User: The target is the DUF1492 domain-containing protein from Dialister.

Target sequence: MDSTKDFLEMVYKERKSISLLKRQYEEARKSLHYIKGLDYSRPHVTGGETADLSCKLVAIENEQERYIAALACQLERYTADRQKAAAIISRVSNPVSRAILQCRYIDGMKYEDICETVNYEQAQVMRLRASGLQELADVVT

Starting binder: MDPIDELLEAALEIKNLIKMIKEVRKSSKKGDKESQKLIEKLEDKLDAAMDKFEQMLNDMGDDDDDDDEEDS

This is the structural model for those sequences.
Amino acid sequence: MDSTKDFLEMVYKERKSISLLKRQYEEARKSLHYIKGLDYSRPHVTGGETADLSCKLVAIENEQERYIAALACQLERYTADRQKAAAIISRVSNPVSRAILQCRYIDGMKYEDICETVNYEQAQVMRLRASGLQELADVVT
Amino acid sequence: MDPIDELLEAALEIKNLIKMIKEVRKSSKKGDKESQKLIEKLEDKLDAAMDKFEQMLNDMGDDDDDDDEEDS
């Protein structure tokens, strides 16, 4: 079991999941926009409806706050994990292996783009990546 | 600067604005016009912060599909 590799893969996936926040954020924003579009200026003289509208507004605001807090928490966790990953990768002795790991796991680059950046074919990139990961696995404690 | 760091800052700004709006509503009395004006200003700032956050997400793009395989 290679816990260092598993951690770095998790960091890569955390970064990629940030794009999923766009849809969830748009859903939360549509909910807020809908509530602002409700007719606050048209009086509902039935007290029950006024109380129901107030309860719905509070419930939506609480849901929005919880959603934004979860989003910020996810971003905070990713940022902390990225710092840990960067520190781990900095211990790789081979500078090309280190650069490849940084491109992949810190910058979230596709292997195609990494190949162009380091000017190696993908087979060589994968070998240098594996070598760096093996070095990190050997350094444990 | 990593764009994710800017996203985090924007998300924290949004979170803070929502918290401020809730606190003003909780502490204000019914019909208090000064509190309502403050809430409206905070809501405008919230809308602007949410627009900025969405723009940052759009600028990051969606280039993450089909790249996690070992084959080229």
């Amino acid at each position: 079991m290679d816990s260092t590799k598993d951690f770095l893969e998790m960091v890569y996936k955390e970064r990629k999941s940030i794009s999923l926040l766009k849809r969830q954020y748009e859903e939360a924003r549509k909910s807020l926009h809908y509530i602002k579009g409700l007719d606050y200026s048209r009086p509902h003289v039935t007290g029950g409806e006024t109380a129901d509208l107030s309860c719905k507004l509070v419930a939506i605001e609480n849901e929005q706050e919880r959603y934004i807090a979860a989003l910020a928490c996810q971003l905070e966790r990713y940022t902390a994990d990225r710092q840990k990953a960067a520190a781990i990768i900095s211990r790789v002795s081979n500078p090309v292996s280190r650069a490849i790991l940084q491109c992949r796991y810190i910058d979230g680059m596709k292997y195609e783009d990494i190949c162009e950046t380091v000017n190696y074919e993908q087979a060589q990139v994968m070998r240098l990546r594996a070598s760096g990961l093996q070095e990190l696995a050997d350094v444990v404690t | 600067m990593d764009p994710i760091d800017e996203l985090l800052e924007a998300a924290l700004e949004i979170k803070n604005l929502i918290k401020m709006i809730k606190e003003v509503r909780k502490s204000s009395k019914k019909g208090d016009k000064e509190s309502q004006k403050l809430i409206e200003k905070l809501e405008d700032k919230l809308d602007a912060a949410m627009d900025k956050f969405e723009q940052m997400l759009n600028d990051m793009g969606d280039d993450d599909d089909d790249d996690d395989e070992e084959d080229s």

All structures and binding changes discussed here are computational predictions, not experimental observations. What does D5E/K22F/M50Y do to the starting binder, our parent?

Expert: It makes a poorer predicted binder, so the parent stays. Binder E5 loses the salt bridge D5 makes with target R82, and F22 trades a salt bridge to target E65 and a hydrogen bond to N62 for packing against V58. Y50 keeps methionine's contacts with target Y25 and R29, so the lost charge pairs may be the larger cost.

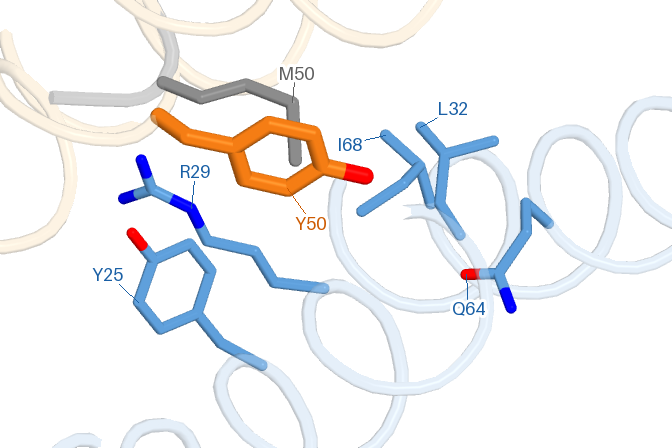
M50Y near target Y25 and R29, with the old side chain gray, the new one orange and target residues blue. Throughout, dashed lines are the polar contacts of just the one model drawn; the text follows the consensus of the predictions, so the two can differ.

User: What about L7V/K15E/D64E?

Expert: The calculation strongly disfavors it. In the parent, L7 rests on target L75 and K15 on target A69, while D64 is peripheral. The mutant cannot be placed reliably, but the shorter valine may fall short of L75.

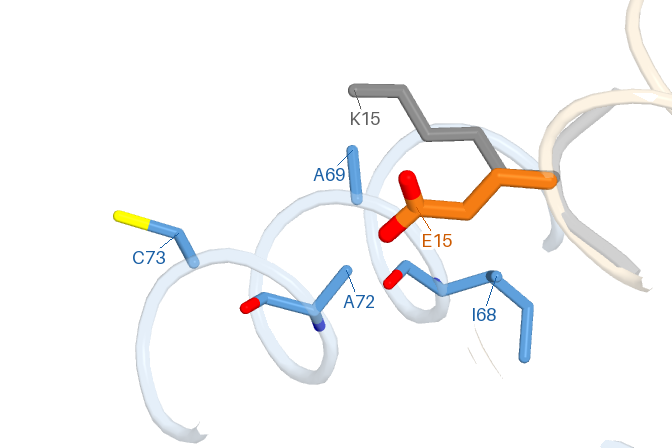
K15E laid onto the parent's pose, near target I68, A69 and A72.

User: And D47R/F53Y/M60W/D71R?

Expert: This is a poorer predicted binder, with an uncertain pose. D47R reverses a charge paired with target K36, and F53Y adds a hydroxyl to a ring lying against target Y25 and L71. Either could hurt, whereas the parent's M60 and D71 have little contact to lose.

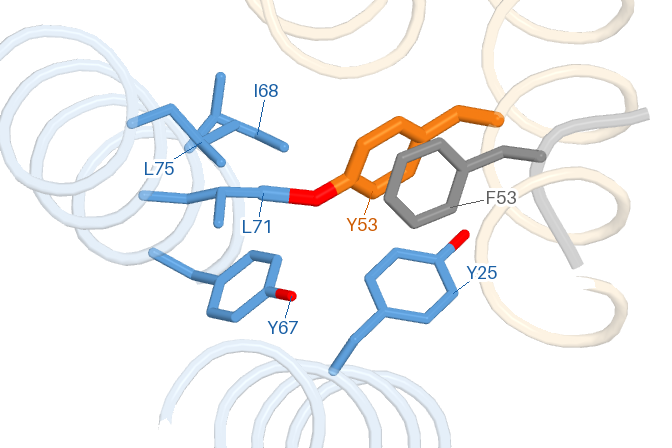
F53Y among target Y25, I68, L71 and L75.

User: How does L8K/D47N/D67A/S72N fare?

Expert: It is a much poorer predicted binder, and its geometry is unresolved. The parent's L8 sits against target A72, L75 and E76, where partly burying a lysine could be costly. The charges that binder D47 and D67 offer to target K36 and R104 also disappear.

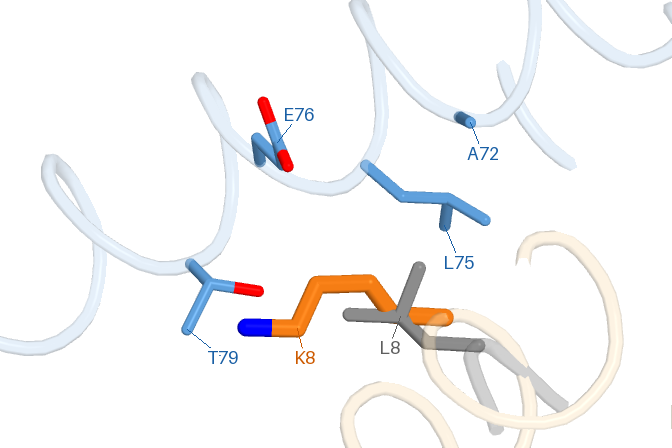
L8K beside target A72, L75 and E76.

User: What happens with L8K/N58E/S72N?

Expert: It too is strongly disfavored, with no dependable pose. N58E alters a hydrogen-bond partner of target K22. Of the replacements shared with the previous mutant, L8K is the likelier problem, since binder S72 has no lasting target contact.

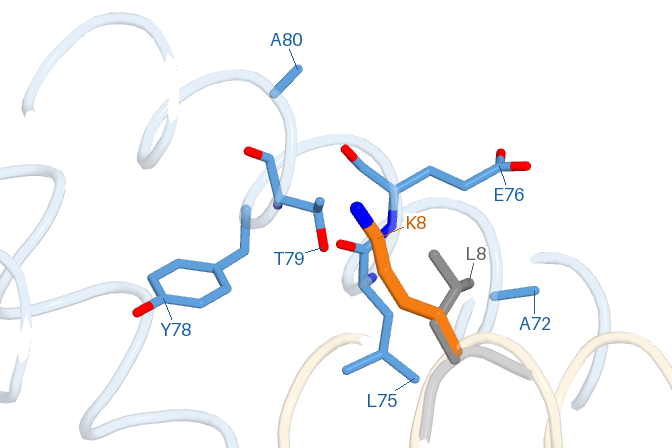
L8K laid onto the parent's pose, near target A72, L75, E76 and T79.

User: What of I14F/K15F/D47N/D71N?

Expert: The calculation disfavors it. Binder F14 lies on target Q64 and I68, and F15 on E65 and A69, but the binder shifts and its M50 leaves target Y25. N47 loses the salt bridge to target K36, and N71 adds little. The new aromatic packing apparently fails to cover these losses.

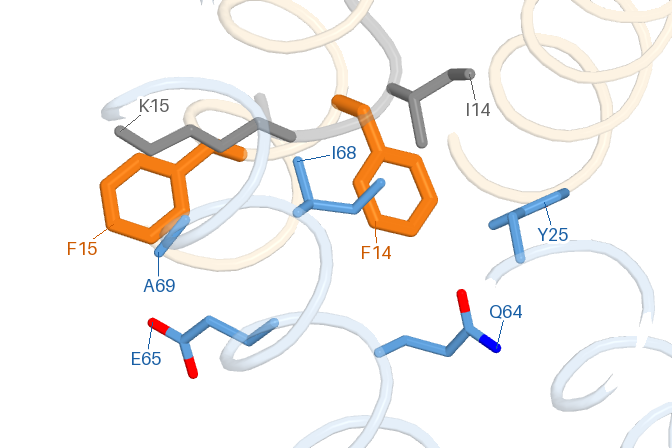
K15F and I14F with target Q64, E65, I68 and A69.

User: And D67A/D68L/E69A?

Expert: Predicted binding is essentially unchanged, and the parent is kept. Its D67 hydrogen-bonds to target Y12 and pairs with R104, while none of the new residues holds a contact. This stretch of the acidic tail seems to contribute little.

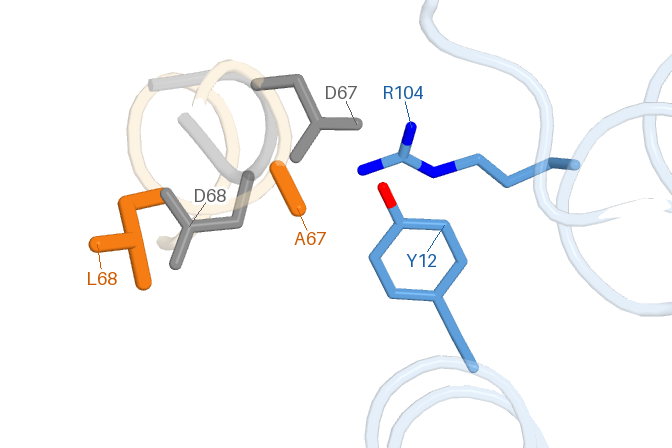
D67A and D68L near target Y12 and R104, with the parent laid onto the new pose.

User: How about K15M/L46A/M50K/F53N?

Expert: The result is a poorer predicted binder whose contacts cannot be trusted. In the parent, K15 touches target A69 and L46 grazes L32, while M50 and F53 both cover target Y25. Making that hydrophobic pair on the second helix charged or polar plausibly weakens the packing.

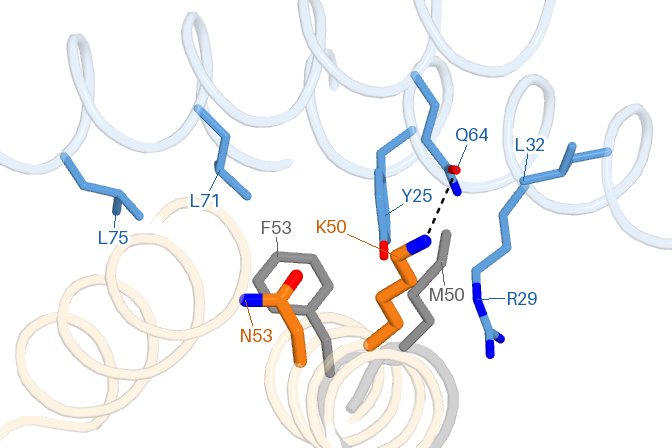
M50K and F53N near target Y25, R29 and L71.

User: What does D2S/D47N/D67A give?

Expert: A poorer predicted binder, in a shifted pose. The binder loses salt bridges from D2 to target R15 and R82, from D47 to K36, and from D67 to R104. Since D67A is tolerated in the tail mutant, suspicion falls on the other two.

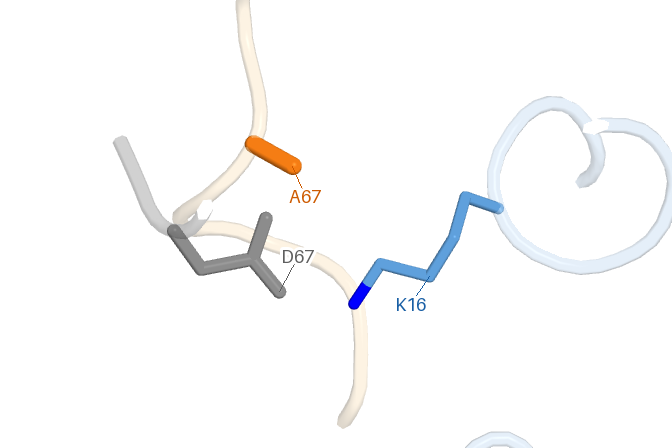
D67A with target K16, the parent laid onto the new pose.

User: And D2E/E43L/E70G/S72P?

Expert: It is disfavored by the calculation. D2E keeps the charge facing target R15 and R82 but lengthens the side chain, and the other positions have little or no contact in the parent. Without a reliable pose, the cause is unclear.

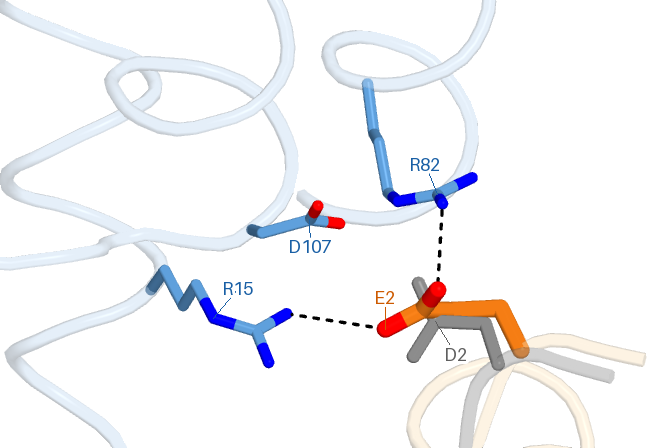
D2E near target R15, R82 and D107.

User: How does L12F/D51L/D64K compare?

Expert: It comes out as a poorer predicted binder. Binder F12 gains packing on target A72 and E76, and K64 makes a backbone hydrogen bond with target K110. However, L51 cannot keep D51's salt bridge to target R29, which may outweigh both gains.

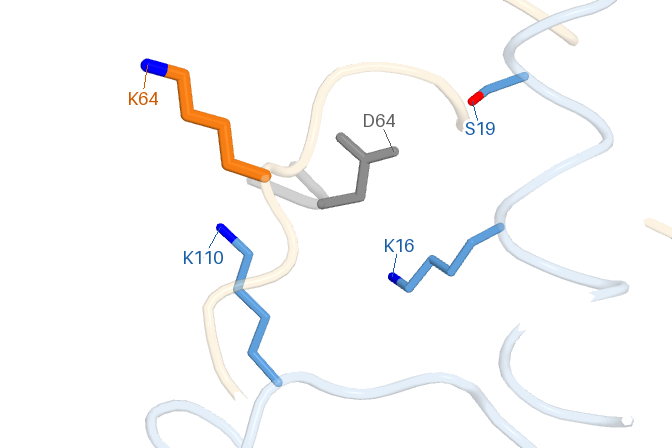
D64K near target K16, S19 and K110.

User: What about L8W/I18V/D67N?

Expert: This mutant is heavily disfavored, and no clear pose emerges. Tryptophan may be too bulky for leucine's place against target A72, L75 and E76. I18V also shortens a side chain touching target Q64, E65 and I68, while D67N neutralizes an apparently dispensable charge.

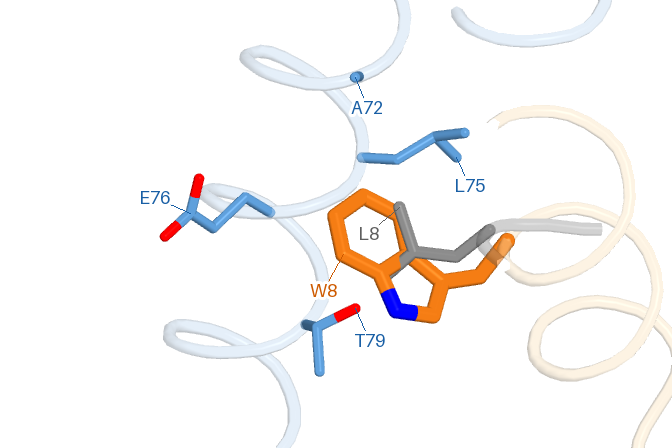
L8W beside target A72, L75 and E76.

User: And L12A/L46I/N58Q/D62Q?

Expert: It is a poorer predicted binder. Of these parent residues, only N58 has a definite contact, a hydrogen bond to target K22 that a longer amide might disturb. The mutant's placement is too uncertain to settle that.

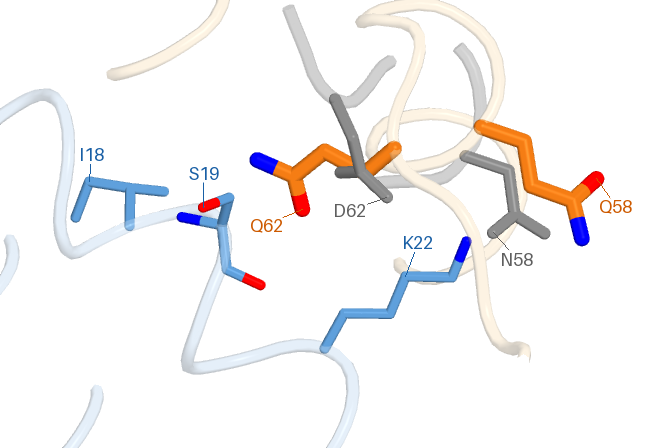
D62Q and N58Q laid onto the parent's pose, near target I18, S19 and K22.

User: What happens with K15I/I18F/M60L/G61M?

Expert: The calculation favors it, and it becomes the parent. Binder I15 touches target I68 as well as A69, and F18 spreads over target E61, Q64 and E65. M61 reaches target S19 where glycine has no steady contact, while L60 stays marginal. Binder D5 swaps its salt bridge with target R82 for a hydrogen bond to T79. Extra nonpolar packing, including against the carbon stems of polar side chains, probably helps, though no single replacement can be credited.

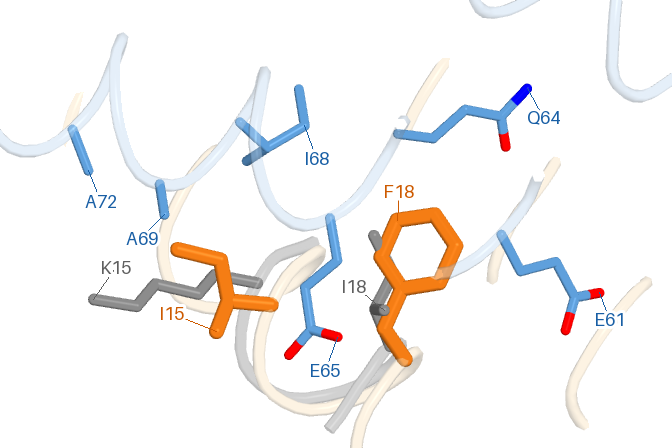
I18F and K15I with target E61, Q64, E65, I68 and A69.

User: How does I4M/E43Y/L57F fare on that parent?

Expert: It is a much better predicted binder and is carried forward as the parent. Binder E43 pairs with target K36 but sits near the like-charged E61. Y43 instead hydrogen-bonds to that glutamate and packs against it and target L32 and K36. F57 adds target I18 to leucine's contact with K22, and M4 lies on target Y78 and T79 rather than I18 and Y78. Relieved repulsion and broader packing may together explain the gain, which comes even though binder D2 loses its salt bridges.

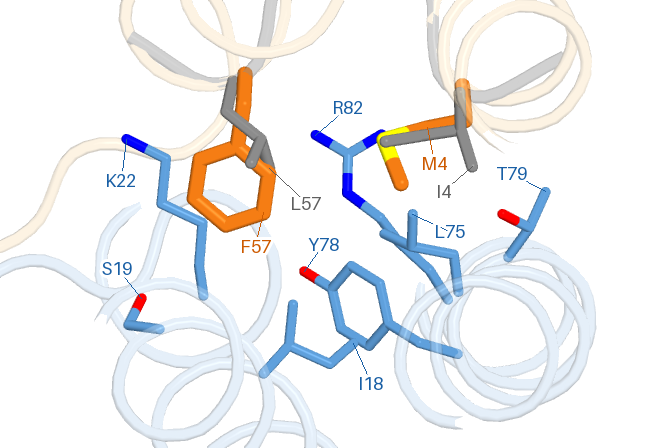
I4M and L57F near target I18, K22, Y78 and T79, with the previous parent laid onto the new pose.

User: What of L7H/D47N/M50Q?

Expert: The calculation strongly disfavors it, so the parent stands. In a shifted pose, binder H7 still touches target L75 and hydrogen-bonds to K22, while Q50 hydrogen-bonds to target Y25, R29 and Q64, which methionine packs against. N47 loses the salt bridge to target R29 and the hydrogen bond to H33. The new hydrogen bonds may not repay the cost of taking polar groups out of water.

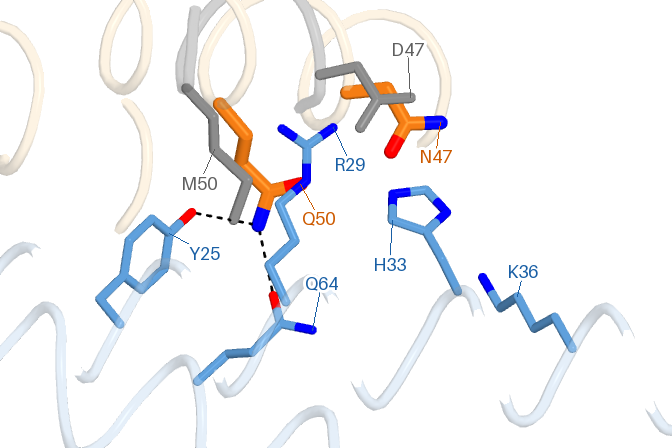
M50Q and D47N near target Y25, R29, H33 and Q64.

User: And R25F/F57L/D63E?

Expert: That gives a poorer predicted binder, again with a shifted pose. Binder F25 touches target L57 but forfeits arginine's salt bridge to E61, and E63 loses D63's salt bridges to target R15 and K16. Binder L57 leaves target I18 for L71 and L75, keeping K22. Both the lost charge pairs and the smaller side chain at 57 could contribute.

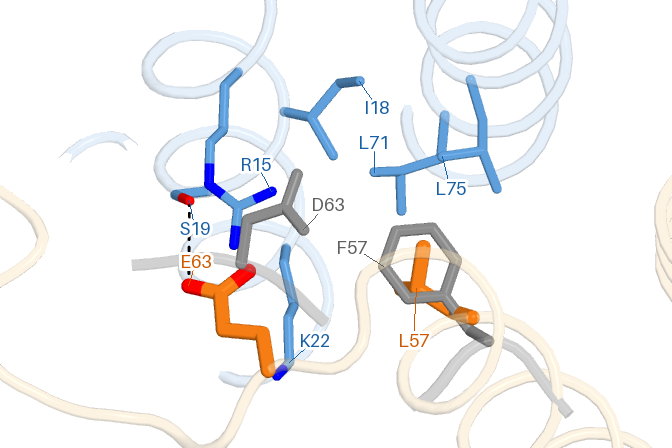
F57L and D63E near target R15, I18, K22 and L75, with the parent laid onto the new pose.

User: Which design is best overall?

Expert: The one combining K15I/I18F/M60L/G61M with I4M/E43Y/L57F. It is a far better predicted binder than the start, with a confidently modelled interface.

Its sequence: MDPMDELLEAALEIINLFKMIKEVRKSSKKGDKESQKLIEKLYDKLDAAMDKFEQMFNDLMDDDDDDDEEDS

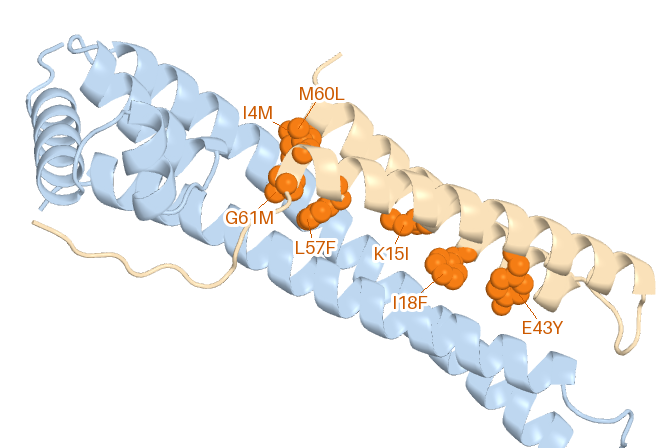
The final complex, with the target pale blue, the binder pale orange and side chains that differ from the start as orange spheres.

User: So what does this target want from a binder?

Expert: The predictions favor a broad hydrophobic face across two helices, though grouped replacements make each position's role an inference. On the first helix, that means M4 on target Y78 and T79, leucines at 7 and 8 by target L75 and A72, and I14, I15 and F18 around target I68. On the second, it means M50 and F53 on target Y25, F57 and M61 on target I18, and a tyrosine at 43 that both packs and hydrogen-bonds to target E61.

Around that face they favor complementary charges: binder K22 and R25 opposite target E65 and E61, binder D47, D51 and E54 around target R29, and binder D63 by target R15 and K16. Binder positions 67 to 69 appear tolerant. The calculations argue against lysine or tryptophan at 8, valine or histidine at 7, more polar residues at 50 and 53, an acid beside target E61, and trading the salt bridges at 22, 25, 47 or 51 for uncharged side chains.